# Reading a minibinder interface on a cyclophilin-like domain

The binder covers a patch of strands and loops on a cyclophilin-like domain-containing protein from Gammaproteobacteria. This surface combines exposed aromatic rings, acidic side chains and a loop bearing neighbouring arginines. The binder, 68 residues long, lays two helices against it.

Target sequence: MNKSFQTYSDKANISILIAGRQHVRILKRVGLSLLLLLTIGKGYTAQSTTKPVTAQPASINLEESQMWITIGEHRFAATLADTDAAREFAAMLPLTLDMDDLNSNEKEADLPKALSTDTYRPGTINNGDLMLWGSRTMVVFYKTFNTSYSYTRIGHIEEATNLPQELGRRNVQITFSKE

Starting binder: QAQTAAQIALDLEYKGEMYAQTMAQLQQVLAADPGGDEEAAEEKAEEIEDLKKLLEKTQAKMEELRQQ

All structures here are computer models, and the effects on binding are predicted from them, not measured. Each variant is compared with the working design, the best so far, which stays unchanged unless a variant is adopted. Residues numbered 100 or higher are the target's; lower numbers are the binder's unless stated otherwise.

## 1. Q3M and Q28Y

Gln3, in the binder's opening loop, rests against Ala114, while Gln28 has no steady partner. What do Q3M and Q28Y do?

Result: The pair is expected to hurt. Met3 only grazes the target, and Tyr28 reaches the target's Tyr8 and Lys11. The binder shifts and Glu46 loses its salt bridge to Arg169, which may outweigh the new contacts.

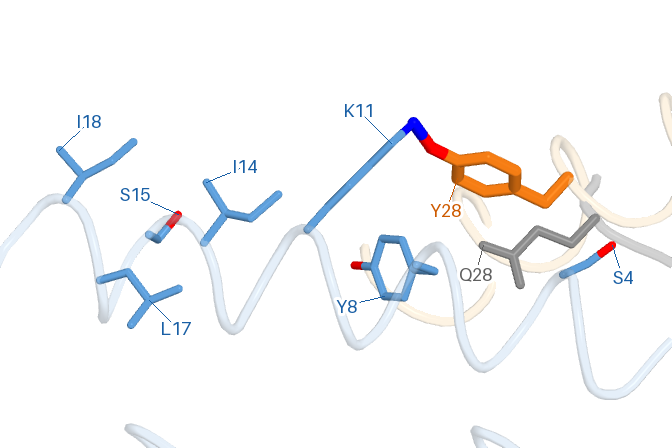
Q28Y near the target's Tyr8 and Lys11, with the old side chain gray, the new one orange and target residues blue. Here and below, any dashes link polar atoms that lie close in one sampled model; only those that persist from model to model count as bonds in the text.

## 2. Y14F and L54M

Tyr14 lies against Trp133 and Gly134, and Leu54 against Asp100 and Leu102. How do Y14F and L54M fare?

Result: They are expected to hurt badly. The model cannot place the binder with confidence, so there are no reliable contacts to explain why.

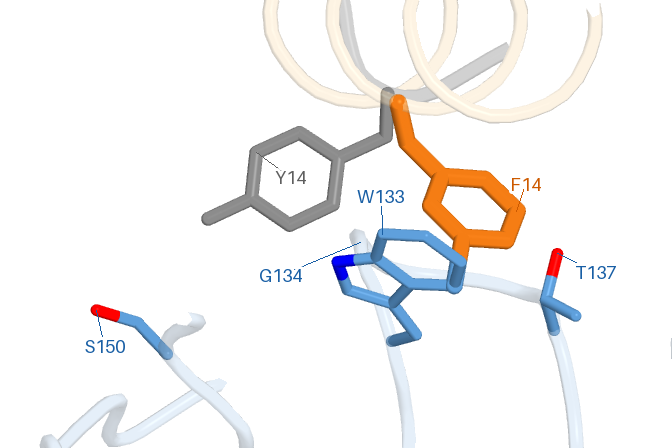
Y14F with target residues Trp133 and Gly134.

## 3. Q3E and Y14L

Q3E puts a charge where Gln3 meets Ala114, and Y14L removes the ring lying on Trp133 and Gly134. What follows?

Result: This variant is expected to hurt considerably. Glu3 gains a salt bridge to Arg136, but Leu14 keeps only Trp133. The binder moves, and Glu43 and Glu46 both lose Arg169, possibly the greater cost.

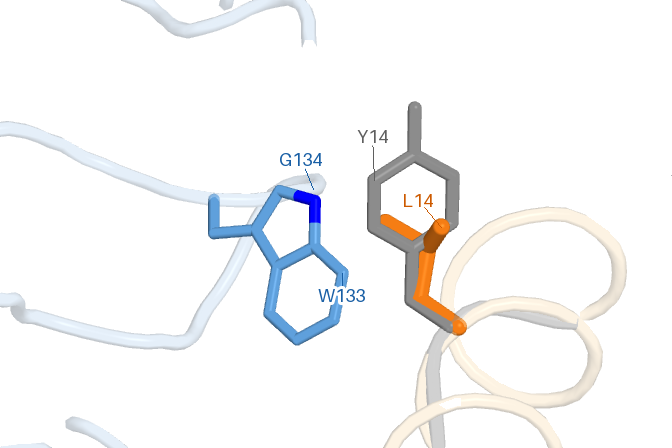
Y14L beside the target's Trp133 and Gly134.

## 4. E17Y and E39Y

Glu17 sits against Trp133 and Tyr149, hydrogen bonding to the latter; Glu39 has no lasting target contact. What comes of E17Y and E39Y?

Result: Together they are expected to hurt a great deal. Tyr17 touches both rings without the hydrogen bond, and Tyr39 finds no partner. Added bulk may drive the accompanying shift, which again separates Glu43 and Glu46 from Arg169.

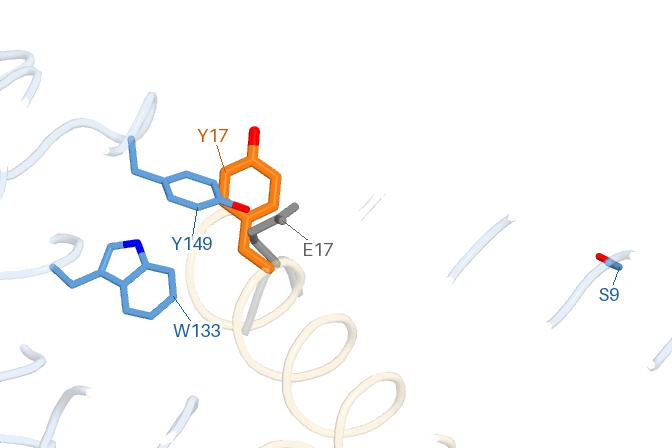
E17Y with target residues Trp133 and Tyr149.

## 5. E46G and E47R

Glu46 forms salt bridges with Arg169 and Arg170, while Glu47 makes no steady contact. What is the effect of E46G and E47R?

Result: The mutations are expected to help, and both enter the working design. Gly46 hardly touches Arg170. Arg47 hydrogen bonds to Ser104 and lies against Arg169 despite their like charges, and Asp50 gains a hydrogen bond to the Asn171 backbone. A better seating of the second helix may repay the lost salt bridges.

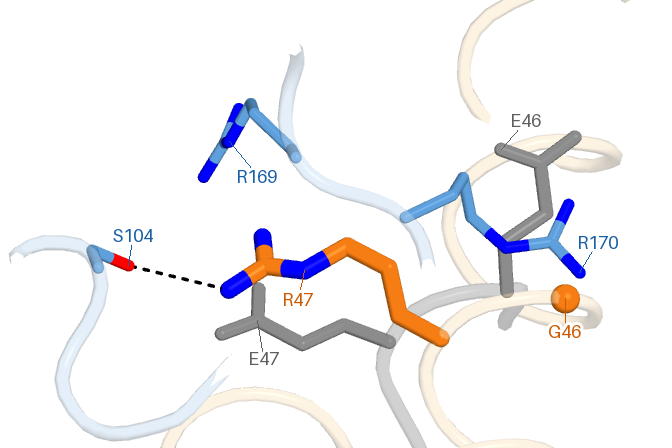
E46G and E47R with the target's Ser104, Arg169 and Arg170.

## 6. Y14F and R47N

Tyr14 contacts Trp133 and Gly134; Arg47 contacts Ser104 and Arg169. Do Y14F and R47N change the prediction?

Result: Yes, they are expected to hurt. Phe14 keeps the tyrosine's partners, whereas the shorter Asn47 loses Ser104 and only brushes the arginines. That points toward position 47, though neither mutation is tested alone.

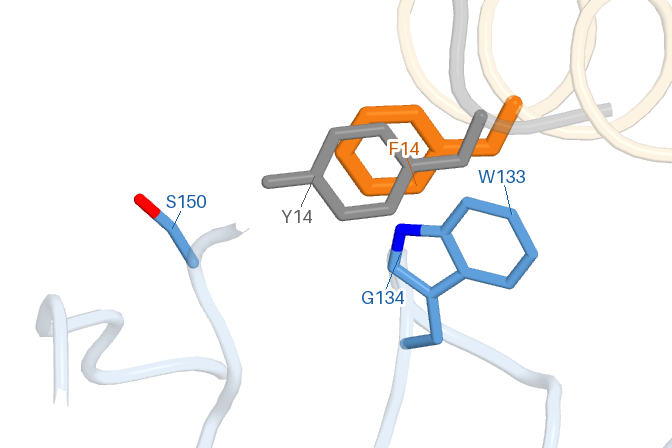
Y14F near the target's Trp133, Gly134 and Ser150.

## 7. A24R and E43Q

Ala24 has no regular partner, and Glu43 now forms a salt bridge with Arg169. What happens with A24R and E43Q?

Result: Little change is expected. Arg24 skims Tyr149, and Gln43 gives up the salt bridge, barely reaching Arg170. That bridge appears dispensable in this combination.

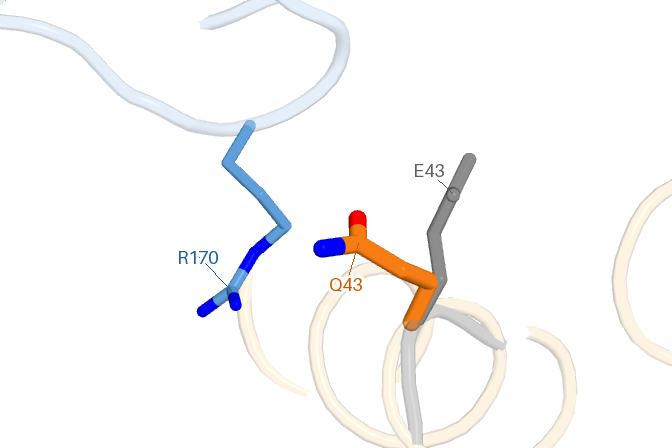
E43Q beside the target's Arg170.

## 8. Q21Y and K57H

Gln21 touches Leu102 and hydrogen bonds to Asn103 and Tyr149. Lys57 pairs with Asp100. How does the interface take Q21Y and K57H?

Result: The changes are expected to hurt severely. Tyr21 retains only Leu102, and His57, shorter and mostly uncharged, loses the salt bridge. Glu17 also leaves Trp133. Losing polar anchors on both helices is the likely cause.

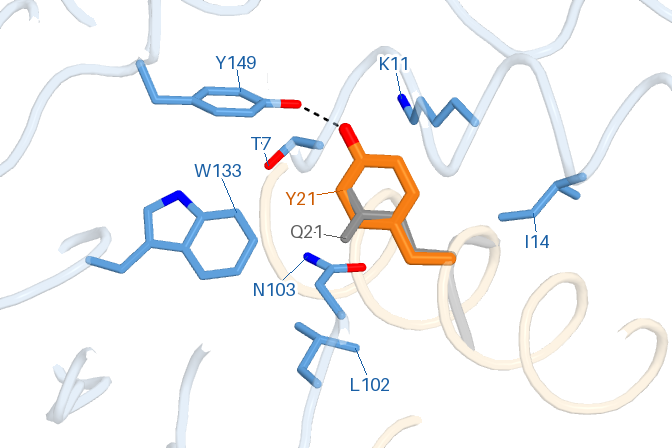
Q21Y with target residues Leu102, Asn103, Trp133 and Tyr149.

## 9. E17D and Q28N

E17D shortens the residue that touches Trp133 and hydrogen bonds to Tyr149, and Q28N shortens one without a steady partner. Does length matter here?

Result: Binding is expected to stay about the same. Asp17 still meets both rings and Asn28 remains free, suggesting that the lost hydrogen bond contributes little.

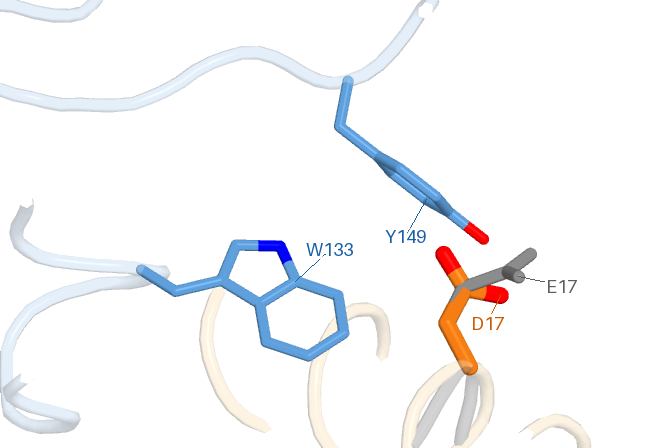
E17D with the target's Trp133 and Tyr149.

## 10. D11S and E17I

Asp11 hydrogen bonds to Ser135, including its backbone, and Glu17 lies on Trp133 and Tyr149. What do D11S and E17I bring?

Result: No appreciable difference is expected. Ser11 lets go, and Gln3 and Leu10 lose contacts too. Ile17 keeps both rings, however, and the Tyr14 backbone gains a hydrogen bond to Trp133, perhaps compensating.

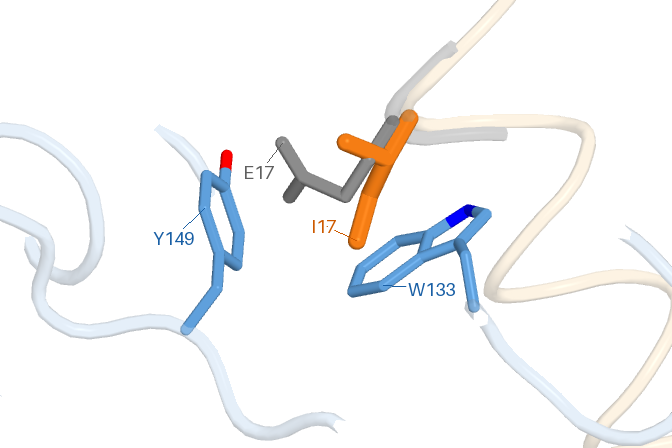
E17I beside target residues Trp133 and Tyr149.

## 11. Q7R and Q25V

Gln7 lightly touches Ala114, Leu115 and Ser135. Gln25 meets Leu102 and hydrogen bonds to the Asn103 backbone. Where do Q7R and Q25V lead?

Result: They are expected to hurt. Arg7 only grazes Ser135, and Val25 touches Asn103 with a side chain unable to hydrogen bond. Gln3 and Leu10 also lose contacts, so the first helix seems to loosen at both ends.

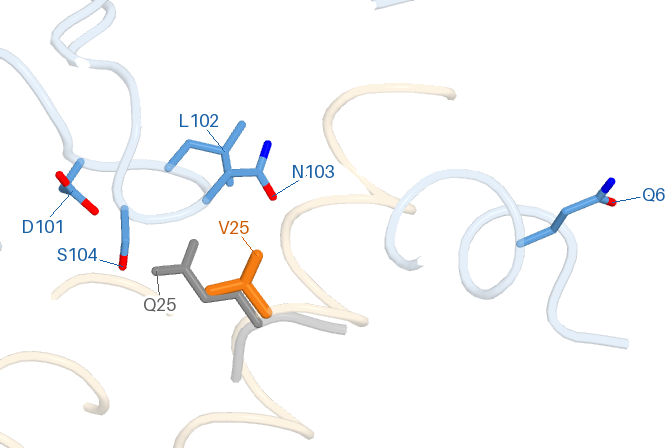
Q25V with the target's Leu102 and Asn103.

## 12. M18K and D50R

Met18 rests on Glu108 and Trp133, while Asp50 pairs with Arg170 and bonds to the Asn171 backbone. How do the positive charges of M18K and D50R fare?

Result: This pair is expected to hurt greatly. Lys18 gains salt bridges to Asp100 and Glu108, but Arg50 faces the like-charged Arg170 and loses Asn171. Gln21 also loses its hydrogen bond to Tyr149. Repulsion and the shifted pose plausibly outweigh the gains.

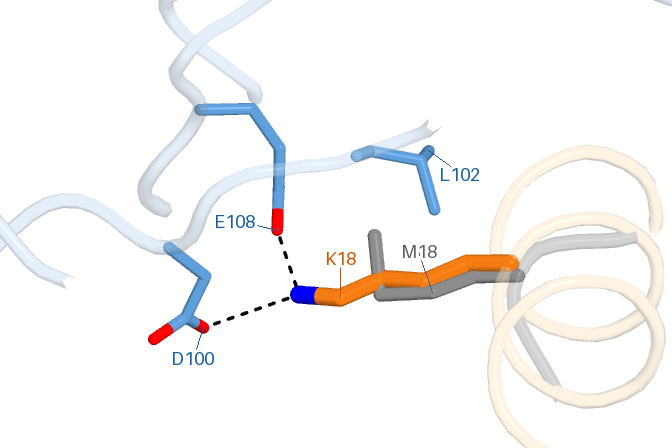
M18K with target residues Asp100, Leu102 and Glu108.

## 13. Q25P and L54E

Gln25 bonds to the Asn103 backbone, and Leu54 lies against Asp100. What do Q25P and L54E do?

Result: They are expected to hurt heavily, and no dependable binding position emerges. Any explanation is tentative: proline can disrupt a helix, and Glu54 would put a negative charge beside Asp100.

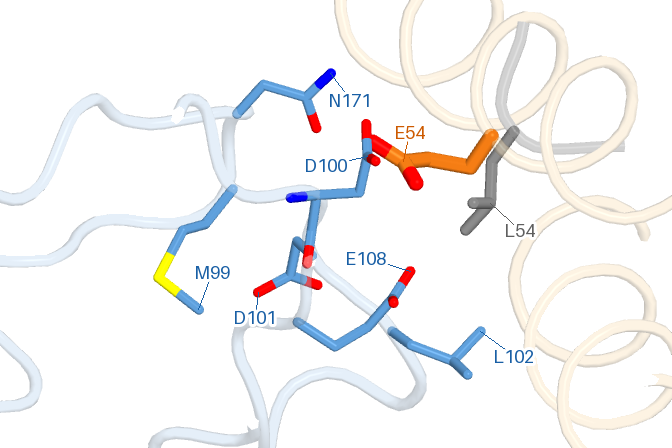
L54E near the target's Asp100, Leu102 and Glu108.

## 14. Y14A and E43D

Tyr14 covers Trp133 and Gly134, and Glu43 pairs with Arg169. What follows from trimming them with Y14A and E43D?

Result: The variant is expected to help and becomes the working design. Ala14 touches Trp133 and hydrogen bonds to it through the backbone. Asp43 keeps the salt bridge and also packs against Arg169, while the Gly46 backbone bonds to Arg170. Smaller side chains may allow a closer approach, though the credit cannot be divided.

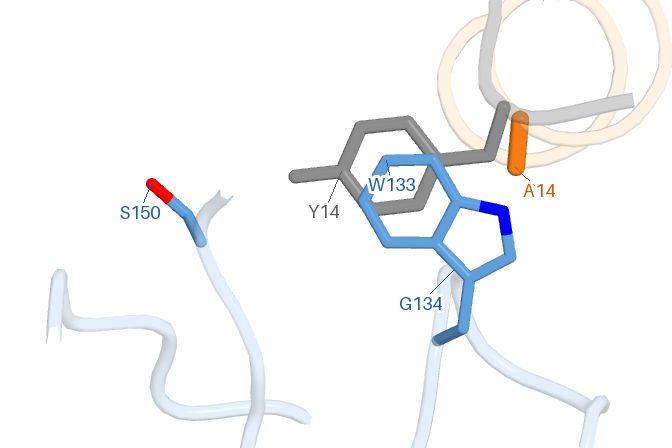
Y14A with target residues Trp133 and Gly134.

## 15. A20E and T22A

Ala20 has no steady target contact, and Thr22 just brushes Leu102. What effect do A20E and T22A have?

Result: They are expected to help, and both are kept. Neither gains a contact, so the benefit is probably indirect, perhaps through alanine's preference for helices. As the binder shifts, Gln7 settles on Ser135 and Leu10 on Thr117 and Thr119, while Glu17 loses its hydrogen bond to Tyr149.

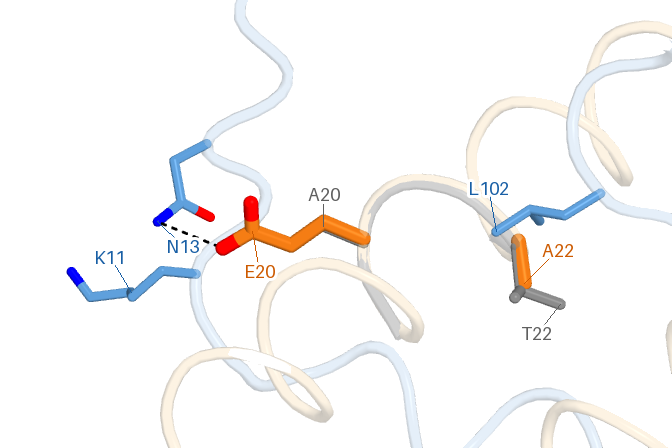
A20E and T22A with the target's Lys11, Asn13 and Leu102.

## 16. Q1P and M18A

Gln1 barely reaches Arg136, and Met18 contacts Glu108 and Trp133. What comes of Q1P and M18A?

Result: The expected effect is roughly neutral. Pro1 meets Lys113, and Ala18 keeps Trp133 but loses Glu108. A long side chain at position 18 seems unnecessary in this pairing.

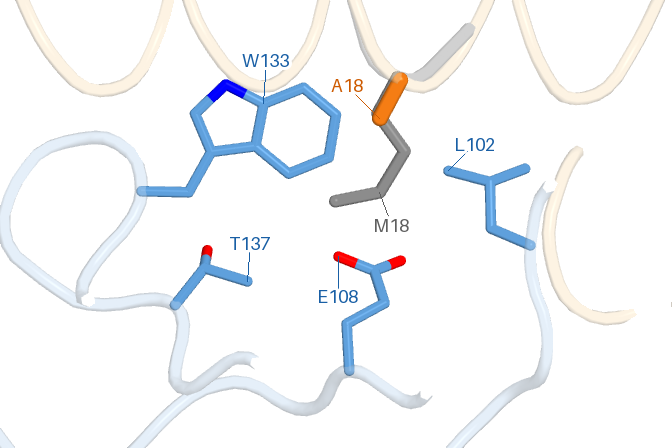
M18A with target residues Glu108 and Trp133.

## 17. L10F and G46W

Leu10 fits against Thr117, Thr119 and Gly134, while Gly46 scarcely touches Arg170. How do the rings of L10F and G46W fare?

Result: They are expected to hurt. Trp46 lies on Arg169 and Arg170, but Phe10 trades the threonines for Ser135, and Gln3, Gln7 and Asp11 each lose a contact with that serine. The extra bulk probably unseats the first helix.

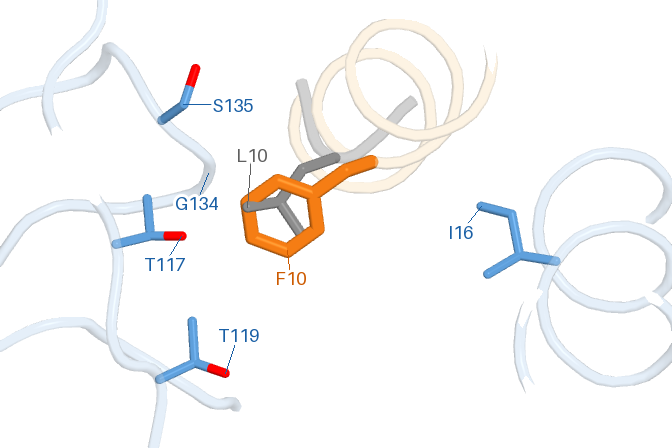
L10F with the target's Thr117, Thr119, Gly134 and Ser135.

## What this target wants

The best design carries Y14A, A20E, T22A, E43D, E46G and E47R. It is predicted to bind far better than the starting binder, with a confidently modelled interface.

Final binder: QAQTAAQIALDLEAKGEMYEQAMAQLQQVLAADPGGDEEAAEDKAGRIEDLKKLLEKTQAKMEELRQQ

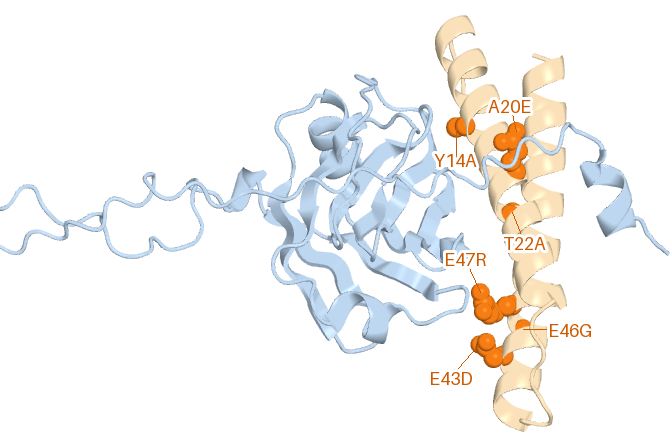
The final complex, with the target pale blue, the binder pale orange and the changed side chains as orange spheres.

Because mutations come in pairs, preferences at single positions are inferences. On the first helix, the predictions favor leucine at 10 against Thr117, Thr119 and Gly134, a small residue at 14 beside Trp133, and hydrogen-bonding glutamines at 21 and 25 facing Asn103. Lys15 pairs with Asp110. Positions 11, 17 and 18 contact the target but tolerate some substitutions.

On the second helix, they favor aspartates at 43 and 50 for Arg169 and Arg170, glycine at 46, and a long hydrogen-bond donor at 47 reaching Ser104. Leu54 and Lys57 are best retained beside Asp100.

The predictions discourage added aromatic bulk at 10, 17, 21 and 46, a positive charge at 50, proline at 25, and methionine or glutamate at 54. Overall, they favor close seating of both helices over a new contact that displaces existing ones.